Interviewer: What is the target?

Designer: It is VapC, a bacterial ribonuclease, and the binder is a 66-residue minibinder.

Interviewer: Here is the target sequence: MTIFVDTGAWYGVADTSDRHHAAASRFYLAEAAPGRFVTSDLVMAEAWTLIASHLGRPAAVRFWETLRDARIPVLPVEATDIEAAWHIAQGFPDQDFSFTDCTSFALMERLGVTEAFAFDRHFLVYRYGANRQRAFRRRPS

And the starting binder: MKTFKEQVAEFKADFEALKADFTNEGYKALAEKYLQIAADNPKLSKKERGEMMFLQFNFYEIKGAQ

Co-folded model of the target and the binder:
Amino acid sequence: MTIFVDTGAWYGVADTSDRHHAAASRFYLAEAAPGRFVTSDLVMAEAWTLIASHLGRPAAVRFWETLRDARIPVLPVEATDIEAAWHIAQGFPDQDFSFTDCTSFALMERLGVTEAFAFDRHFLVYRYGANRQRAFRRRPS
Amino acid sequence: MKTFKEQVAEFKADFEALKADFTNEGYKALAEKYLQIAADNPKLSKKERGEMMFLQFNFYEIKGAQ
């Protein structure tokens, strides 16, 4: 089962000072395998920026090398995903979903990816499908 | 009382040994050692946290090569 990796998960793995570091590292170590993880270009950009800011550019380049070496797909956010993300944002006016969150939700729905490696509560709150009955499974649970 | 520098040196030695003769038991033990180093050193500098990230991601790649 493929798992979509969110920015907070990447950063949690990367930085020992992050409050999620132990949980993120344990999950990554346990679940890393060919074809197991995917992420998006927007998530990669956010994660790279956070890692560079807090750990320095060499660390951000190392993160980039990891994605390449482990062959973790960095999926492009397409124009159709951005359009769907707009409607997601409009449908949840009381939530502070980021632009990246909305594109991640749209991309996951389009590709049928139902599990996310994330710590943000937004991955627990978001609902989709008929009558908003479907939810993503946030890992680690 | 091991210093952070000594803990990292020991980890690197264990990592090289694991690369030479991989076992799942060795991998799990080294993963726990990494997390123990992080727990033992809650006030690492920016540079030291970058070093820990390098250790961790280099270690993760050995599993992916199986």
């Amino acid at each position: 089962m493929t798992i979509f990796v969110d920015t907070g998960a990447w950063y949690g793995v990367a930085d020992t000072s992050d409050r999620h570091h132990a949980a993120a590292s344990r999950f990554y170590l346990a679940e890393a395998a060919p074809g197991r993880f995917v992420t998006s270009d927007l998530v990669m950009a956010e994660a790279w920026t956070l890692i560079a800011s807090h750990l320095g550019r060499p660390a951000a380049v190392r993160f980039w090398e990891t994605l390449r070496d482990a062959r973790i797909p960095v999926l492009p956010v397409e124009a159709t995903d951005i359009e769907a993300a707009w409607h997601i944002a409009q449908g949840f006016p009381d939530q502070d979903f980021s632009f990246t969150d909305c594109t991640s939700f749209a991309l996951m729905e389009r590709l049928g990816v139902t599990e996310a490696f994330a710590f943000d509560r937004h991955f627990l709150v978001y609902r989709y499908g008929a009558n908003r009955q479907r939810a993503f499974r946030r890992r680690p649970s | 009382m091991k210093t952070f520098k000594e803990q990292v040196a020991e980890f690197k030695a264990d990592f090289e040994a694991l690369k030479a003769d991989f076992t799942n038991e060795g991998y799990k033990a080294l993963a726990e050692k990494y997390l123990q180093i992080a727990a033992d050193n809650p006030k690492l500098s920016k540079k030291e946290r970058g070093e820990m990230m390098f250790l961790q991601f280099n270690f993760y790649e050995i599993k992916g090569a199986q």

Where do they meet?

Designer: The binder's second and third helices lie against a mostly helical site, where nonpolar target residues such as V13, L29, L55 and F63 mix with the charged D15, R26, R62 and D69. All structures and binding changes here are computed predictions, not observations.

Interviewer: Tell me what the binder replacement L35Y does to affinity for the target.

Designer: It lowers predicted affinity. Leucine, in helix 2, rests against the target's R26. Tyrosine adds hydrogen bonds to target S25 and R26, but binder A31 loses touch with target L29. The new bonds may not repay the cost of accommodating the ring. Leucine stays.

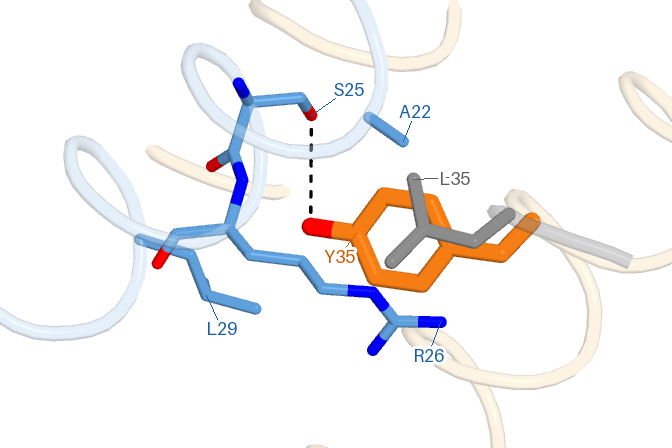
L35Y, with the old side chain gray, the new one orange, and target A22, S25, R26 and L29 blue. Dashes in these pictures mark polar contacts in a single prediction; the text counts only contacts that most of the models share.

Interviewer: Assess whether A38I damages binding.

Designer: It does; predicted binding suffers badly. This helix 2 alanine sits against target T16, and isoleucine reaches target H21 as well. The gap is probably too tight for a branched side chain, so alanine stays.

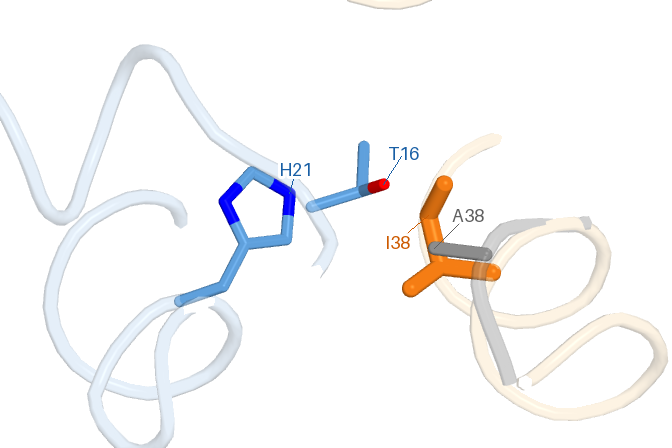
A38I beside target T16 and H21.

Interviewer: Does F57S retain, exceed or fall short of the binding of the running best?

Designer: It is predicted to fall far short. In helix 3, phenylalanine covers target V13, F63 and T66. Serine hydrogen-bonds to target R62 but leaves V13 and F63, while binder M53 loses target I51 and L55. A small polar group apparently cannot replace that hydrophobic packing.

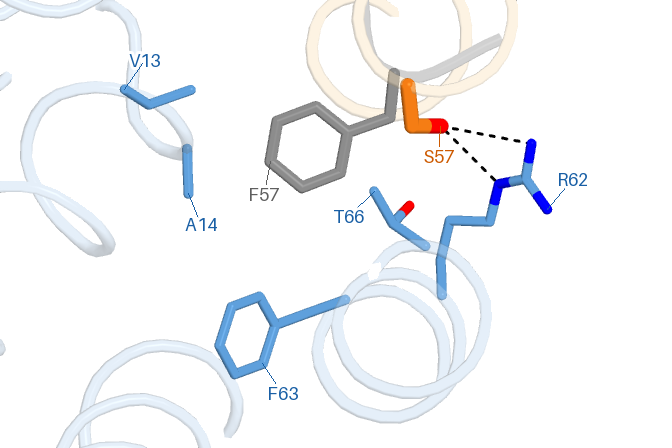
F57S among target V13, A14, R62, F63 and T66.

Interviewer: What does L35P do to affinity?

Designer: It lowers it sharply in the prediction. Leucine's contact with target R26 goes, and proline finds no lasting partner. Proline also lacks the backbone hydrogen a helix relies on, so it may distort helix 2. The start remains the running best.

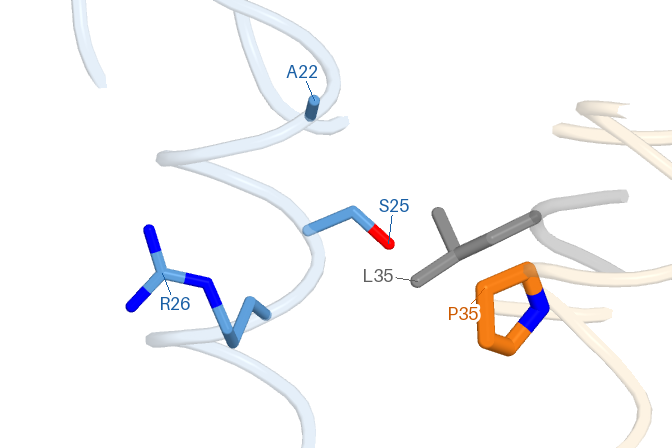
L35P near target A22, S25 and R26.

Interviewer: Assess whether Y60F damages binding.

Designer: It doesn't; predicted binding improves, and Y60F is carried forward. Both rings reach from helix 3 to target V13, Y28 and L29, and binder R49 adds packing against target D15. Shedding a hydroxyl may suit this nonpolar patch, but the ring's unchanged contacts don't establish why.

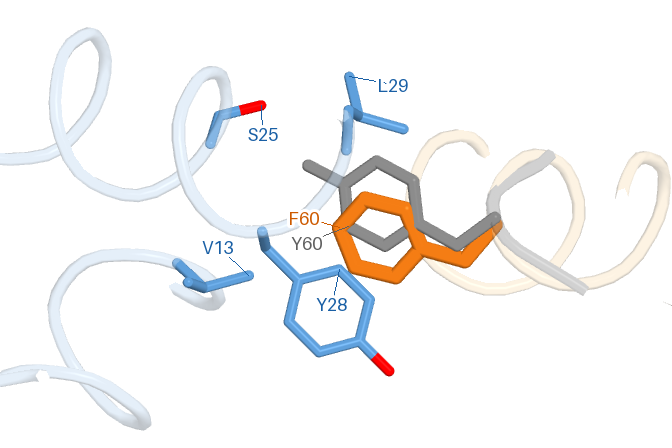
Y60F with target V13, S25, Y28 and L29.

Interviewer: Determine how G50V compares with that running best.

Designer: It exceeds it in predicted binding and is kept. Glycine only grazes target L55, whereas valine settles against both L55 and A59. It plausibly fills a hydrophobic gap, and replacing a flexible glycine may also steady helix 3.

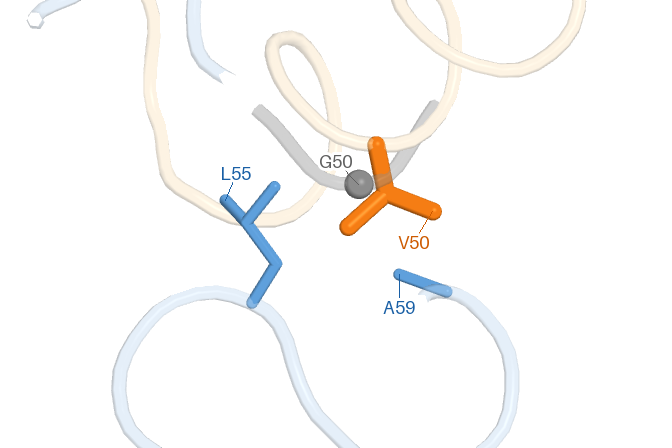
G50V beside target L55 and A59.

Interviewer: Tell me what G64V does to affinity.

Designer: It raises predicted affinity. Glycine, near the end of helix 3, has no consistent target partner. Valine meets target A32, A33 and A70, probably extending the buried nonpolar surface. The running best now carries Y60F, G50V and G64V.

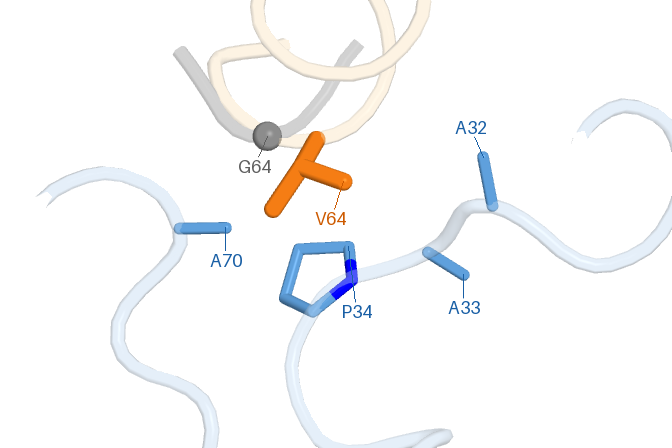
G64V with target A32, A33, P34 and A70.

Interviewer: On this background, does L35Y damage binding?

Designer: It doesn't; predicted binding is about the same, and leucine stays. Tyrosine keeps leucine's contacts with target S25 and R26 and picks up target L29, which binder A31 loses. That may be an even trade. The same replacement fares worse on the starting design, so its effect seems to depend on context.

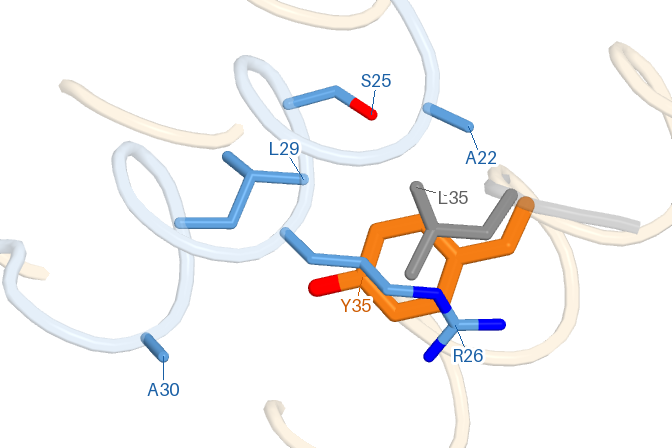
L35Y near target A22, S25, R26, L29 and A30.

Interviewer: Does Q56E retain, exceed or fall short of the running best's binding?

Designer: It retains it in the model, and is not adopted. Glutamine in helix 3 hydrogen-bonds to target S25 and the backbone of V13. Glutamate keeps the S25 bond and still touches V13, which suggests that the backbone bond is dispensable.

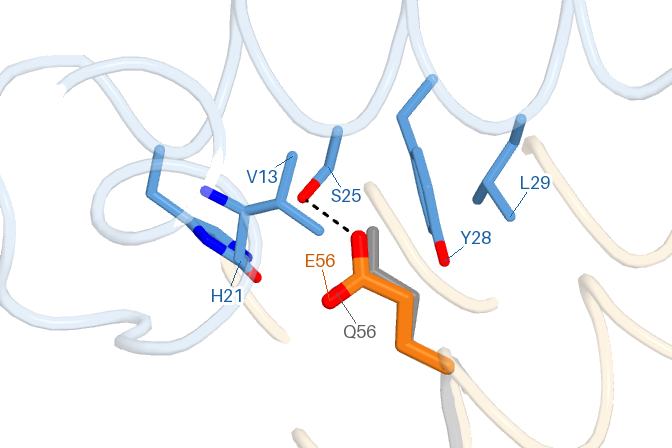
Q56E among target V13, H21, S25, Y28 and L29.

Interviewer: What does L35H do to affinity?

Designer: It leaves predicted affinity essentially unchanged. Histidine lies against target S25 and R26 as leucine does, though binder A31 loses target L29. This spot seems to accept a more polar side chain without rewarding it, so leucine remains.

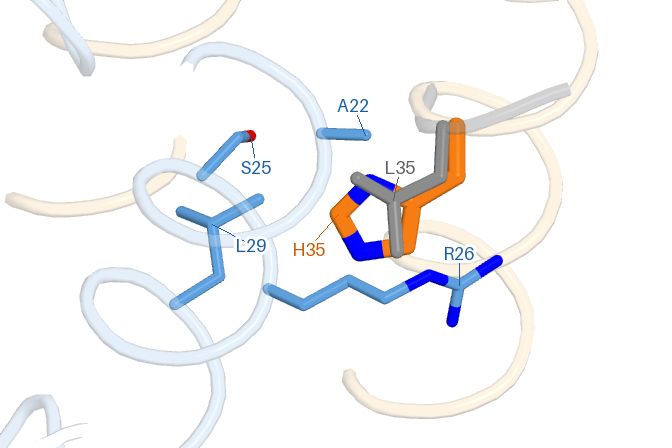
L35H beside target A22, S25, R26 and L29.

Interviewer: Assess whether N58D damages binding.

Designer: It doesn't; modelled binding is stable. Asparagine's hydrogen bond from helix 3 to target R62 becomes a salt bridge with aspartate. The cost of pulling water off a charge may cancel the added attraction. Asparagine stays.

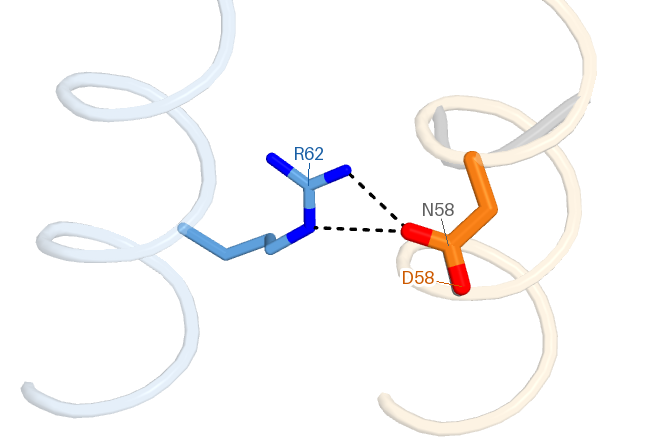
N58D with target R62.

Interviewer: Determine how F54Y compares with the running best.

Designer: It retains about the same predicted binding and is set aside. Either ring leans from helix 3 onto target R62. The added hydroxyl finds no hydrogen-bond partner on the target and may simply face water.

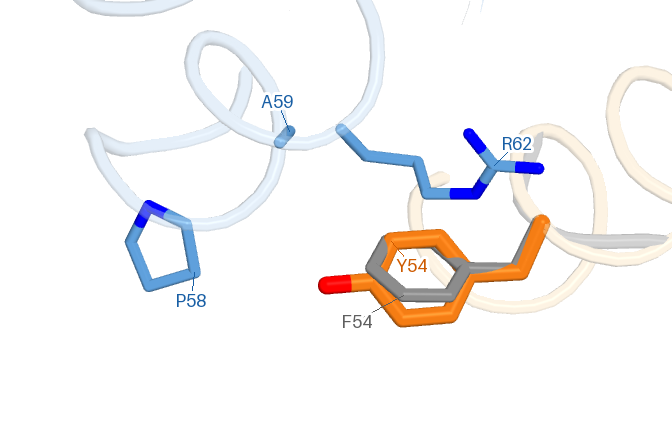
F54Y near target P58, A59 and R62.

Interviewer: Tell me what N58E does to affinity.

Designer: It leaves computed affinity about where it is. The longer glutamate only brushes target R62, giving up asparagine's hydrogen bond. Since a hydrogen bond, a salt bridge and a glancing contact all fare alike, this pairing probably contributes little. Asparagine stays again.

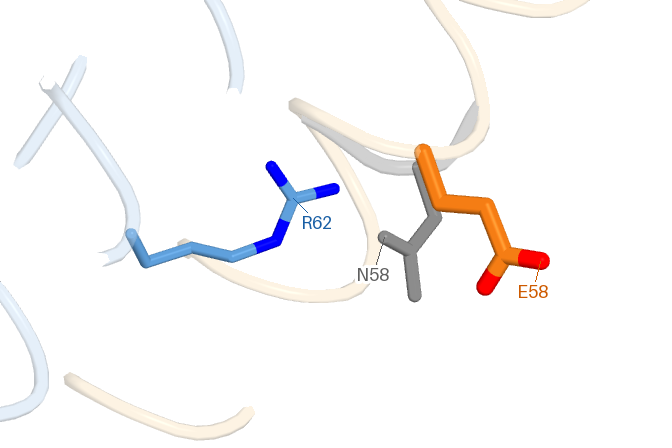
N58E beside target R62.

Interviewer: Does E61W damage binding?

Designer: It does; predicted binding suffers, so glutamate stays. From helix 3, it makes a salt bridge with target R62 and a hydrogen bond with T66, although it sits near the target's negative D69. Tryptophan rests on D69 and makes neither bond. That loss apparently outweighs any relief from charge repulsion.

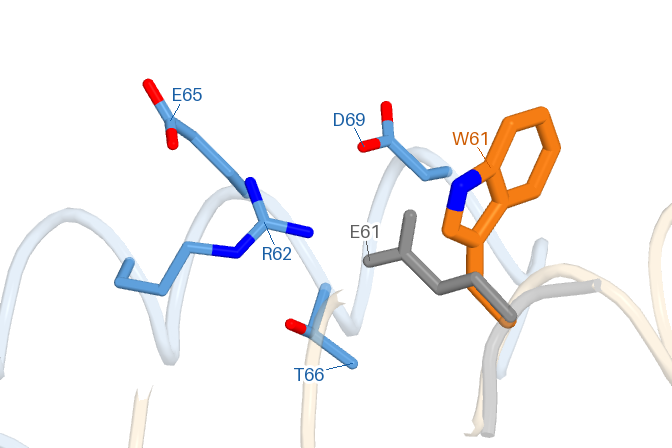
E61W with target R62, E65, T66 and D69.

Interviewer: Does R49P retain, exceed or fall short of the running best's binding?

Designer: It falls far short in the prediction. Arginine forms a salt bridge with target D15 and lies along S17 and L55; proline touches only target A59. Binder K46 and V50 lose target L55 too, while binder P42 and S45 gain bonds to target T16. Proline probably disturbs helix 3 and shifts the pose, so the lost salt bridge cannot take all the blame.

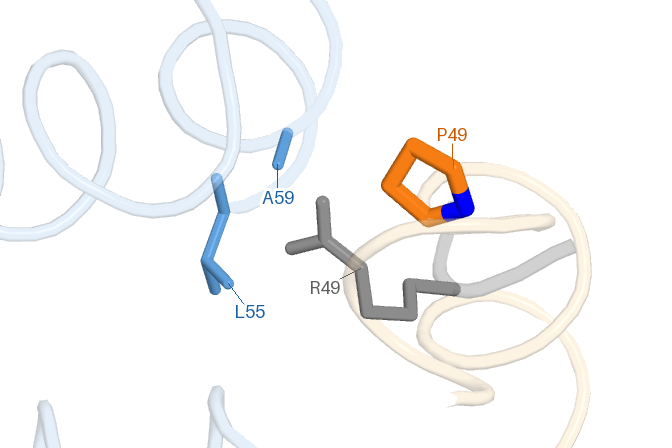
R49P near target L55 and A59, with the old binder laid onto the new pose.

Interviewer: What does K46E do to affinity?

Designer: It leaves predicted affinity much the same. Lysine and glutamate both contact target L55 from the early part of helix 3. Reversing the charge has so little effect that charge seems unimportant here. Lysine stays.

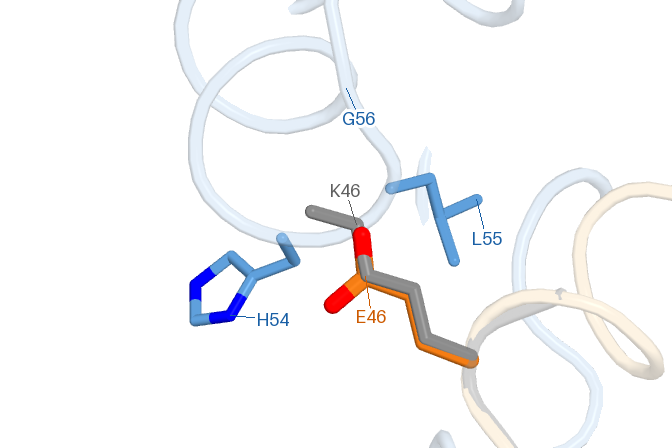
K46E beside target H54, L55 and G56.

Interviewer: Assess whether K46Q damages binding.

Designer: It doesn't; binding is expected to hold steady. Glutamine keeps the contact with target L55 and adds a hydrogen bond to its backbone. That bond may merely replace one with water, and the running best is unchanged.

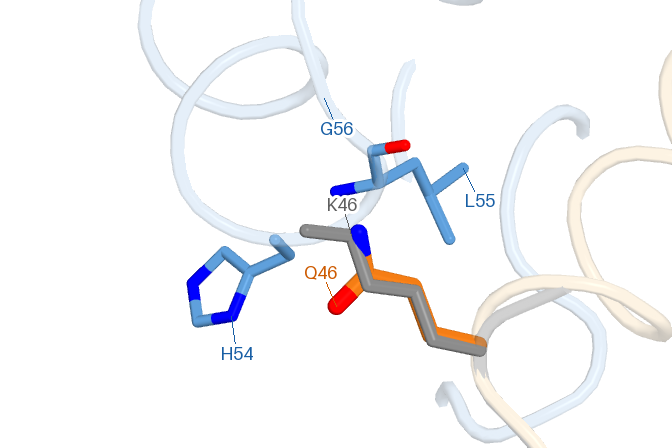
K46Q with target H54, L55 and G56.

Interviewer: Determine how F60Y, restoring the starting residue, compares with the running best.

Designer: It retains the predicted binding, and phenylalanine stays. Both rings touch target Y28, A32 and F37, with tyrosine trading target T66 and I72 for L29 and A70. Phenylalanine's advantage in the earlier trial is not evident with the two valines present, and the contacts offer no clear reason.

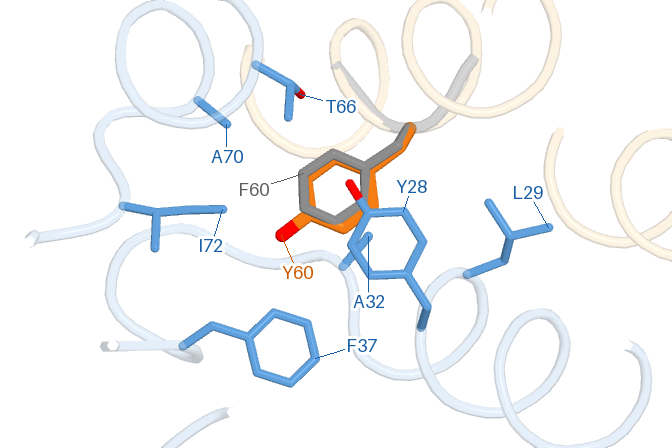
F60Y among target Y28, L29, A32, F37, T66, A70 and I72.

Interviewer: Tell me what Y34L does to affinity.

Designer: It leaves predicted affinity roughly unchanged and is not kept. Tyrosine in helix 2 hydrogen-bonds to target H21 and touches L29, while leucine just skims L29. Binder Q56 gives up several contacts and bonds to target H21 instead, which may compensate.

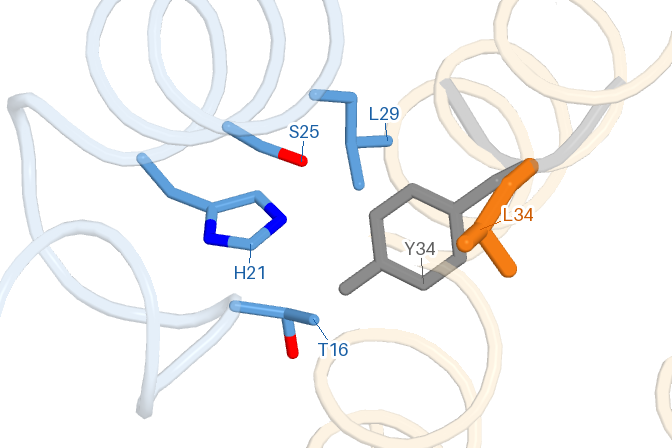
Y34L near target T16, H21, S25 and L29.

Interviewer: Which design comes out best overall?

Designer: The one carrying G50V, Y60F and G64V. Its predicted binding is far better than the start's, and its interface is modelled with confidence. Its sequence is: MKTFKEQVAEFKADFEALKADFTNEGYKALAEKYLQIAADNPKLSKKERVEMMFLQFNFFEIKVAQ

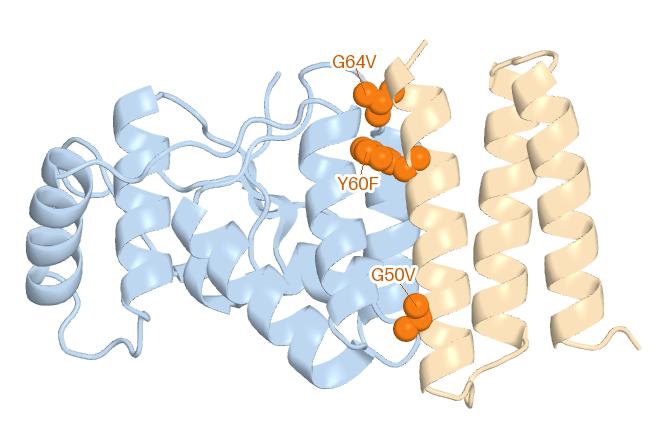
The whole final complex, with the target pale blue, the binder pale orange and the side chains that differ from the start as orange spheres.

Interviewer: What does this target want from a binder?

Designer: The predictions favor a well-filled hydrophobic face on helix 3. That means a large nonpolar ring at binder position 57, over target V13 and F63, and valine rather than glycine at 50 and 64, facing target L55 and A59 at one end and A32, A33 and A70 at the other. Position 60 suits an aromatic ring, with phenylalanine matching or beating tyrosine. Binder M53 also sits in this face, though no trial tests it.

Around that face, they favor keeping binder R49 opposite target D15, E61 opposite target R62 and T66, and a small residue at 38. Binder positions 34, 46, 54, 56 and 58 tolerate the replacements tried, and nothing tried beats leucine at 35. They argue against proline at 35 or 49, isoleucine at 38, serine at 57 and tryptophan at 61, and against assuming that an extra hydrogen bond or salt bridge makes a better design.